# Design review: a minibinder for glycine cleavage system protein H

The target was glycine cleavage system protein H from *Victivallis vadensis*.

Target sequence: MKLYCKEHLWLERRGNDWLLGLTDYAIAMLGEIIWLEFSNSLDCEQGTAIVTLESSKIAWEIVSPVTAEVIEWNPRLQDDPGLLNRSPEQQGWFCRLRNVQPDPSVWMPCEAYLNYTEGL

Starting binder sequence: SPPAFTEEEARAVVASGDAERIERFGEAVVEAAKRVRGLEDVLAALIKYLYRYRNRSPELKAAAKRLWEPLREAKRELDAQDPEAQELRRRL

Predicted starting complex, target first:
């Protein structure tokens, strides 16, 4: 199951855990990702910074869309920021989270997200 | 005329591994960016290649550390005046 929010993040369920990452749409707008830095915290609180990134066009601070336990930060992405351009919604995940309960008023399925981005 | 600095030159300078050359080039680009437009792509290339190559030697890592904030600040100031970057930040 994969869910999306208006801030262009996705959540994908993996057993009892969830992967969190940035959508294809957001990456297309940002362009080439030059570098990124994770907070590397053992948990995240909704609204707190989790990723700082620099693209060819802007620097951006991504805040957590959920409150959860962080099980793992993606070591491949830290070593290879371009992975976010090549595979944003597959291999380019930021972190693996536990105890996520997605709010259905915030998180939407893929079709709804595609309709949302078409209106932008 | 356009600035002498290019993305290919930035890559070659960083790839040389010569920390003194890298620092001189980076400082020159940062200084030029205060006076001229059009250096966003060169700054982005420097930041990218310094990050990519930072662990090849202790000297390169030290050079990258000294240039990191000046380069990012210079790029941020140029991006702040770029209407495309402004619109993108607003949309995100």
């Amino acid at each position: 199951m994969k869910l999306y929010c208006k801030e262009h993040l996705w959540l994908e369920r993996r057993g009892n855990d969830w992967l969190l990452g940035l959508t294809d749409y957001a990456i297309a707008m940002l362009g080439e990702i030059i570098w990124l830095e994770f907070s590397n915290s053992l948990d995240c609180e909704q609204g707190t910074a989790i990723v700082t990134l620099e693209s060819s066009k802007i620097a951006w601070e991504i805040v957590s869309p959920v409150t959860a336990e962080v099980i793992e930060w993606n070591p491949r992405l830290q070593d290879d920021p371009g992975l976010l351009n090549r595979s944003p919604e597959q291999q380019g995940w930021f972190c693996r989270l536990r105890n996520v309960q997605p709010d259905p008023s915030v998180w939407m399925p893929c079709e709804a997200y595609l309709n949302y981005t078409e209106g932008l | 005329s356009p600035p002498a600095f290019t993305e290919e030159e930035a890559r070659a300078v960083v790839a040389s591994g010569d920390a003194e050359r890298i620092e001189r080039f980076g400082e020159a680009v940062v200084e030029a960016a205060k006076r001229v437009r059009g250096l966003e792509d060169v700054l982005a290339a420097l930041i990218k290649y310094l990050y990519r190559y930072r662990n090849r030697s202790p000297e390169l890592k030290a050079a990258a550390k000294r240039l990191w904030e000046p380069l990012r600040e210079a790029k941020r100031e140029l991006d702040a005046q770029d209407p495309e970057a402004q619109e993108l930040r607003r949309r995100l």

All structures and binding outcomes described here were computed, and none was measured in an assay.

## 1. I47L/K75H

I47L/K75H was predicted to impair binding, so the starting design was kept. Binder I47 had rested on target I34, while K75 had formed a salt bridge with target E54 and a hydrogen bond to the target S55 backbone. The mutant could not be placed reliably, but a shorter, mostly neutral histidine was probably a poor replacement for that lysine.

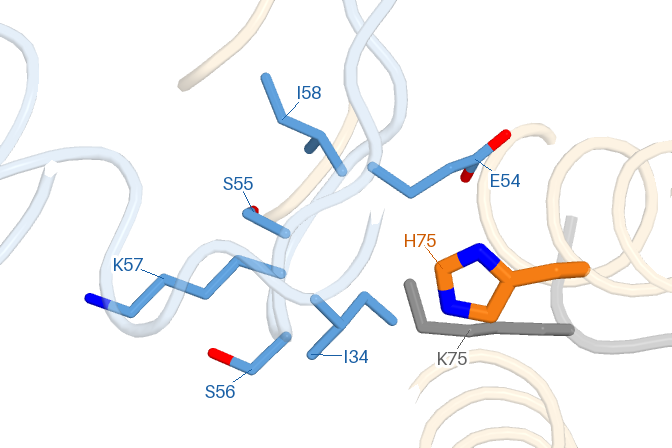
K75H near target E54, S55 and S56, with the old side chain in gray, the new one in orange and target residues in blue. These views use one predicted model apiece and draw its polar contacts as dashes; a bond that most other predictions lack is treated as absent in the text.

## 2. K48A/K75D

With K48A/K75D, computed binding went down sharply. Binder K48 and K75 had paired with target E32 and E54, respectively. No dependable pose emerged, though removing both positive charges and adding a negative one plausibly made the binder a poor match for these glutamates.

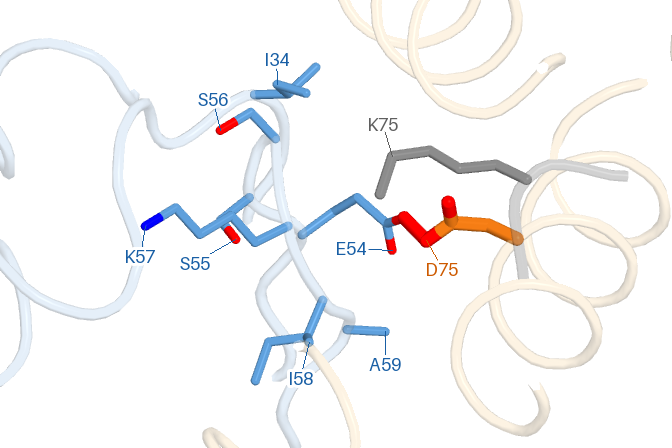
K75D beside target E54, S55 and S56.

## 3. R72Y/L92P

R72Y/L92P was far inferior to the starting design by the score. Binder R72 had lain against target W35, and the terminal L92 against target M29, L30 and W60. The mutant's placement was uncertain. Proline may have covered that hydrophobic patch poorly, or the rigid tyrosine may have fitted badly beside the target's W35.

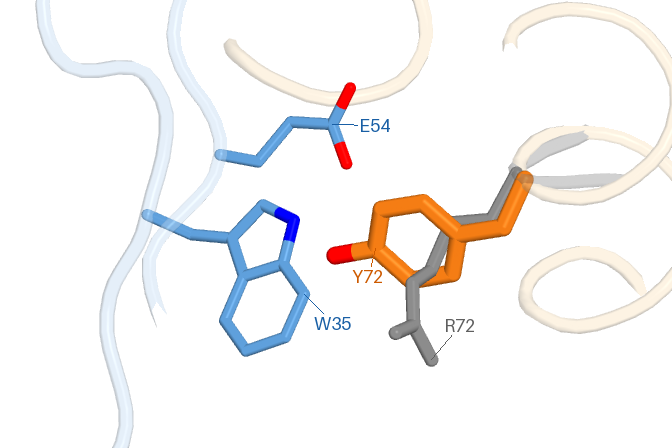
R72Y near target W35 and E54, with the mutant laid onto the earlier design's pose.

## 4. V36G/D79E

The modelled interface improved with V36G/D79E, which became the best design so far. Binder position 36, in a loop, made no lasting target contact before or after. On helix 4, E79 remained close to the like charge of target E54 but now reached target I58. Binder R89 also gained a hydrogen bond to the target A59 backbone, and L92 met target A26. Glutamate's extra length may have helped, though its effect was not separated from the glycine's.

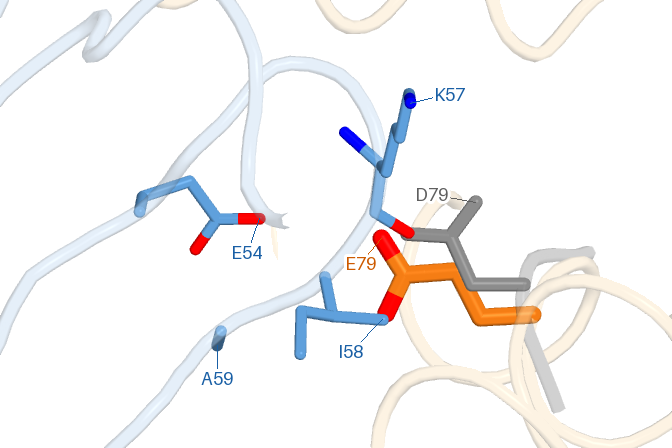
D79E with target E54, K57, I58 and A59.

## 5. Y51W/R52N/R72T

Y51W/R52N/R72T was predicted to be very harmful and was dropped. Binder Y51 had contacted target W35 and P81 and hydrogen-bonded to target Q78. R52 had bonded to the target I33 backbone, and R72 had also leaned on target W35. Changing so much around one tryptophan may have disrupted the fit, but there was no trustworthy pose to confirm this.

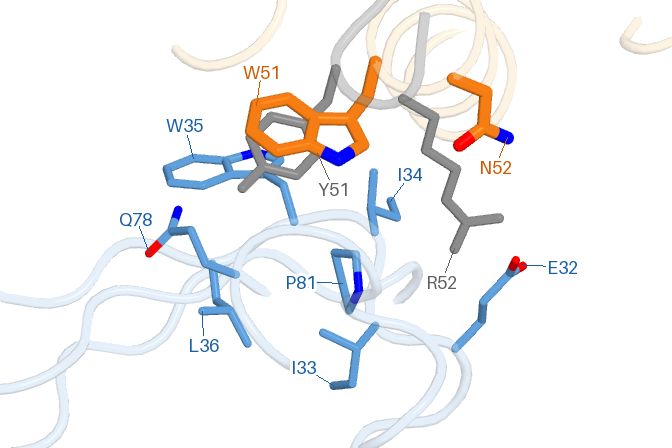
Y51W/R52N near target I33, W35, Q78 and P81.

## 6. A15E/L88V

A15E/L88V raised computed binding, and both substitutions were carried forward. Binder position 15, on helix 1, had no consistent target contact. On helix 5, V88 retained leucine's contacts with target M29, K57 and I58 and added target L30. Binder E84 gained a salt bridge with target K57 and the R91 backbone bonded to target Y25, while R89 lost its bond to target A59. The smaller side chain may have let the helix settle differently, although A15E could also have contributed.

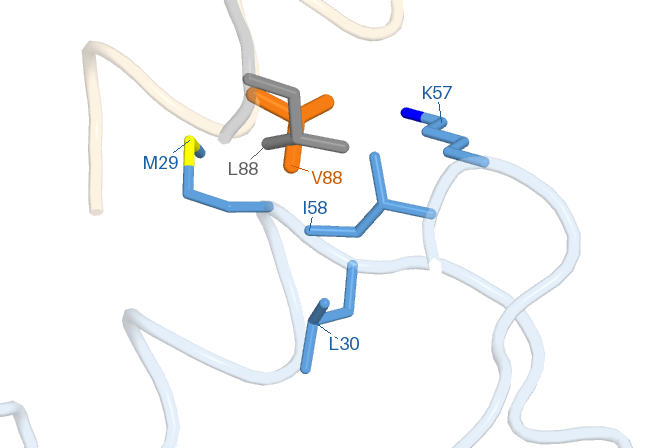
L88V among target M29, L30, K57 and I58.

## 7. E27R/Y51Q/W68Y

E27R/Y51Q/W68Y was superior by the score and became the best design so far. Binder Q51 stayed against target W35 and P81 but lacked tyrosine's hydrogen bonds to target Q78. Y68 preserved the contact with target W35, and position 27 had no regular partner on the target. Elsewhere, binder I47 reached target W35 and R54 formed a salt bridge with target D79. These gains may have outweighed the lost bonds, but no single substitution could be credited.

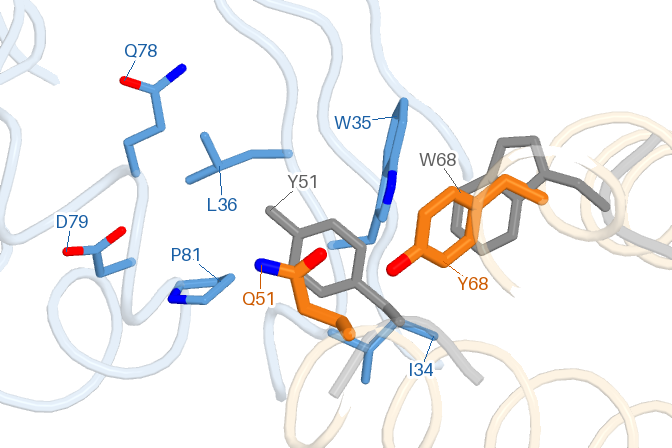
Y51Q/W68Y around target W35, Q78, D79 and P81.

## 8. A85G/L92I

After A85G/L92I, the modelled interface deteriorated greatly, and mutant 7 remained the best design so far. Binder I92 still touched target M29, L30 and W60 but lost target H8 and A26, suggesting that leucine's shape fitted better. Position 85 only grazed target K57 and I58 either way, though glycine could have destabilized helix 5.

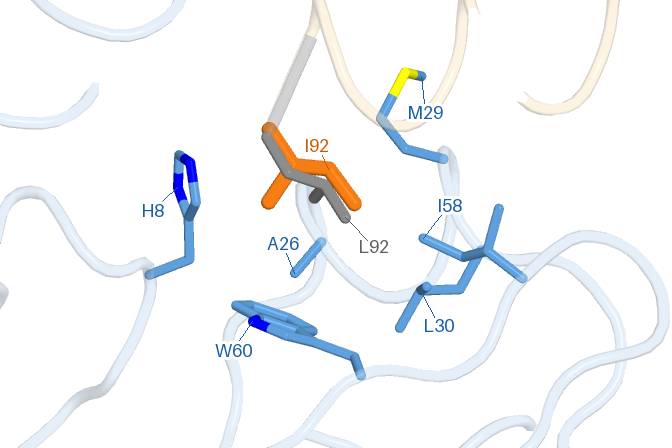
L92I with target H8, A26, M29, L30 and W60.

## 9. R72A/K75R

R72A/K75R was predicted to be harmful. Alanine at binder position 72 gave up both the packing against target W35 and the salt bridge with target E54. R75 kept its own bridge to that glutamate and added a bond to the target S56 backbone, but lost lysine's packing. The bridge from binder R54 to target D79 also disappeared, and new contacts elsewhere apparently did not compensate.

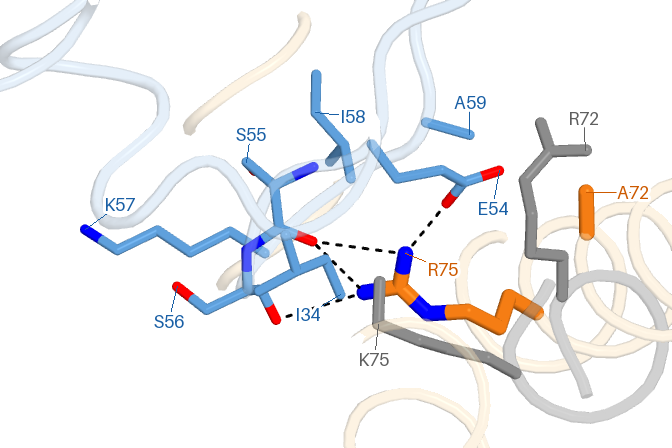
R72A/K75R near target E54, S55 and S56.

## 10. Y68I/E79M

Y68I/E79M was predicted to be harmless, scoring about level with mutant 7, and was not carried forward. Binder I68 still lay against target W35, so an aromatic ring seemed dispensable there. M79 removed the like-charge pairing with target E54 and touched target K57 in place of I58. Any benefit may have been offset as binder R54 lost its salt bridge and R72 left target W35.

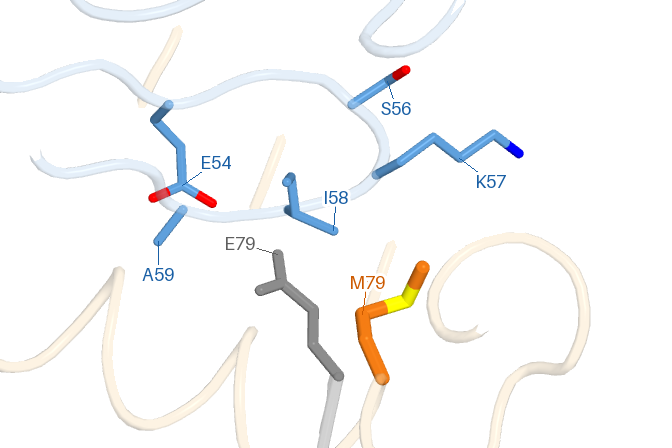
E79M beside target E54, K57 and I58.

## 11. E79V/V88E

Computed binding fell steeply with E79V/V88E, and the model found no convincing arrangement of the complex. Binder V88 had nestled against target M29, K57 and I58, and E79 had also touched that isoleucine. Placing a charge at position 88, in largely nonpolar surroundings, was a likely cost, as was valine's low helix propensity at position 79.

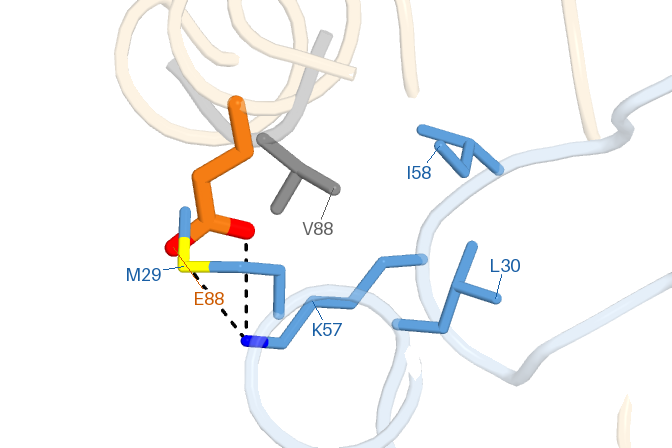
V88E with target M29, L30, K57 and I58.

## 12. A44S/R91L

A44S/R91L was predicted to impair binding severely. Binder S44 only brushed the target, and L91 kept both the backbone hydrogen bond to target Y25 and the contact with target M29, so the local contacts explained little. Farther away, binder R54 and R72 lost their salt bridges, which may have mattered more.

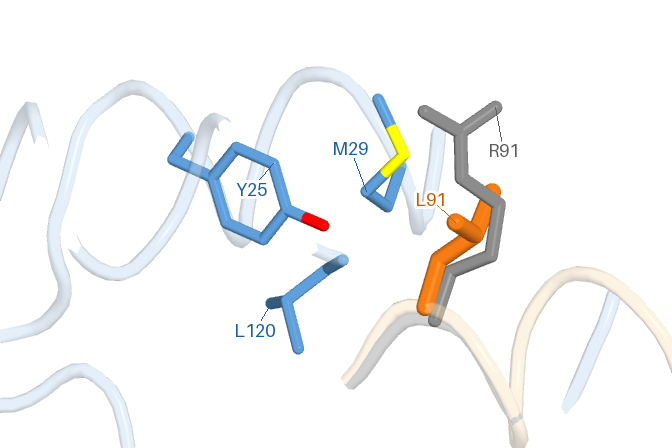
R91L near target Y25, M29 and L120.

## 13. E79D/R91L

By the score, E79D/R91L was far inferior to mutant 7. The shorter binder D79 scarcely reached target K57 and I58. L91 stayed on target M29 but made no bond to target Y25, and binder K75 and R54 lost their salt bridges. Both mutants containing R91L thus fared badly, suggesting a preference for arginine, although neither tested it alone.

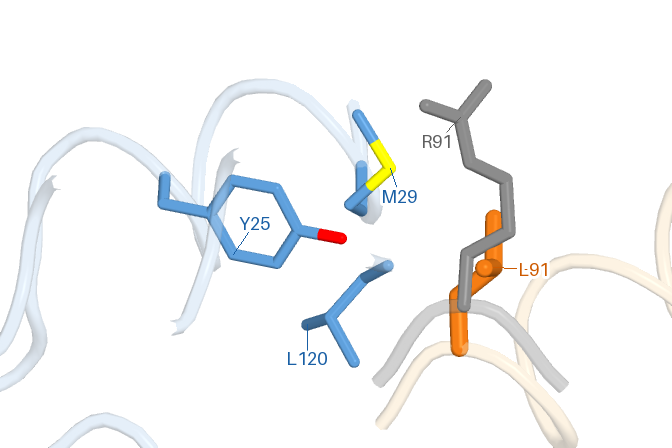
R91L alongside target Y25, M29 and L120.

## 14. I47F/E84D

The modelled interface deteriorated markedly with I47F/E84D. Binder F47 held on to target I34 and W35 and added target E54, while R72 lost its contacts with the latter two, perhaps displaced by the ring. Binder D84 lacked glutamate's salt bridge to target K57, plausibly because it was too short.

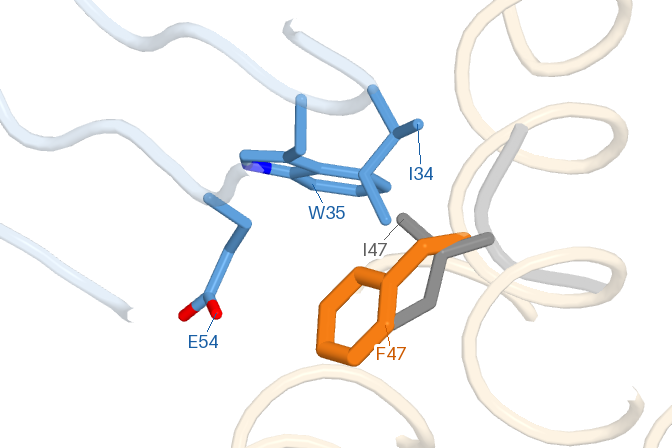
I47F with target I34, W35 and E54.

## 15. E79D/E84L

E79D/E84L sent computed binding far down. Binder D79 lost the contact with target I58 yet stayed near the negative charge of target E54, and the uncharged L84 could not pair with target K57. Binder R54 and R72 again lost their salt bridges. Together with mutant 14, this pointed to a need for both length and charge at position 84.

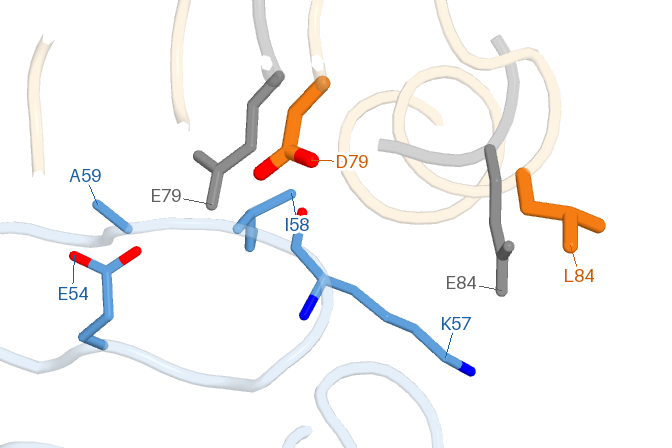
E79D/E84L near target E54, K57 and I58.

## 16. Q51Y/V88L

Q51Y/V88L was predicted to be helpful and replaced mutant 7 as the best design so far. Both substitutions restored starting residues. Binder Y51 kept its contacts with target W35 and P81 and regained a hydrogen bond to the target Q78 backbone, to which binder R54 now also bonded. L88 touched the same target residues as valine had, and the R91 backbone lost its bond to target Y25. The earlier gains in mutants 6 and 7 may therefore have come from their other substitutions.

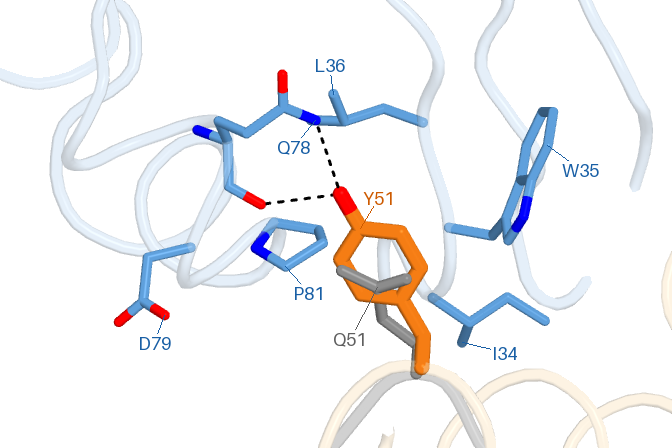
Q51Y beside target W35, Q78 and P81.

## The final design and what the target favors

Mutant 16 was the best design overall: SPPAFTEEEARAVVESGDAERIERFGRAVVEAAKRGRGLEDVLAALIKYLYRYRNRSPELKAAAKRLYEPLREAKRELEAQDPEAQELRRRL

It carried A15E/E27R/V36G/W68Y/D79E, was far superior to the start by the score, and had a confidently modelled interface. Of these positions, only 68 and 79 lay at the interface, and contacts did not explain any contribution from the others.

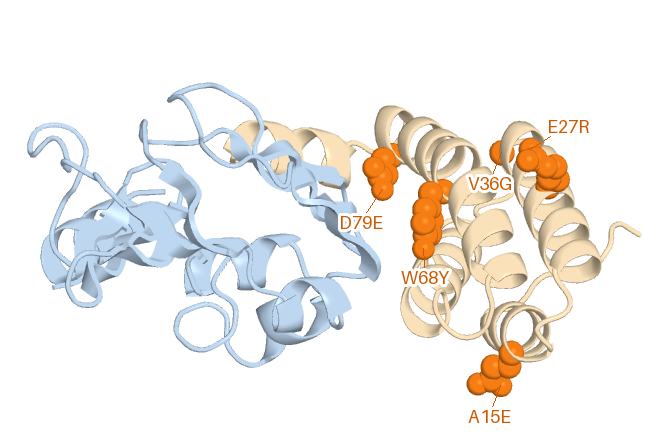
The final complex, with the target in pale blue, the binder in pale orange and side chains that differ from the start as orange spheres.

The predictions favored surrounding target I34 and W35 with binder I47, Y51, Y68 and R72. Tyrosine at position 51 offered both packing and a hydrogen bond, while position 68 appeared to tolerate other bulky hydrophobic residues. Long, positive side chains at binder positions 48, 72 and 75 suited target E32 and E54.

At the binder's C-terminal end, the predictions favored leucine or valine at 88 and leucine at 92 over the patch formed by target M29, L30, I58 and W60, with R91 beside target Y25. Designs with glutamate at binder positions 79 and 84 outscored those with aspartate, although the final model showed neither E79 packing nor an E84 salt bridge, and methionine seemed acceptable at 79.

The predictions disfavored stripping the binder's positive interface charges, putting a charge at 88, reshaping L92, or replacing E84 or R91. Because every mutant combined substitutions, each of these single-position preferences remained an inference.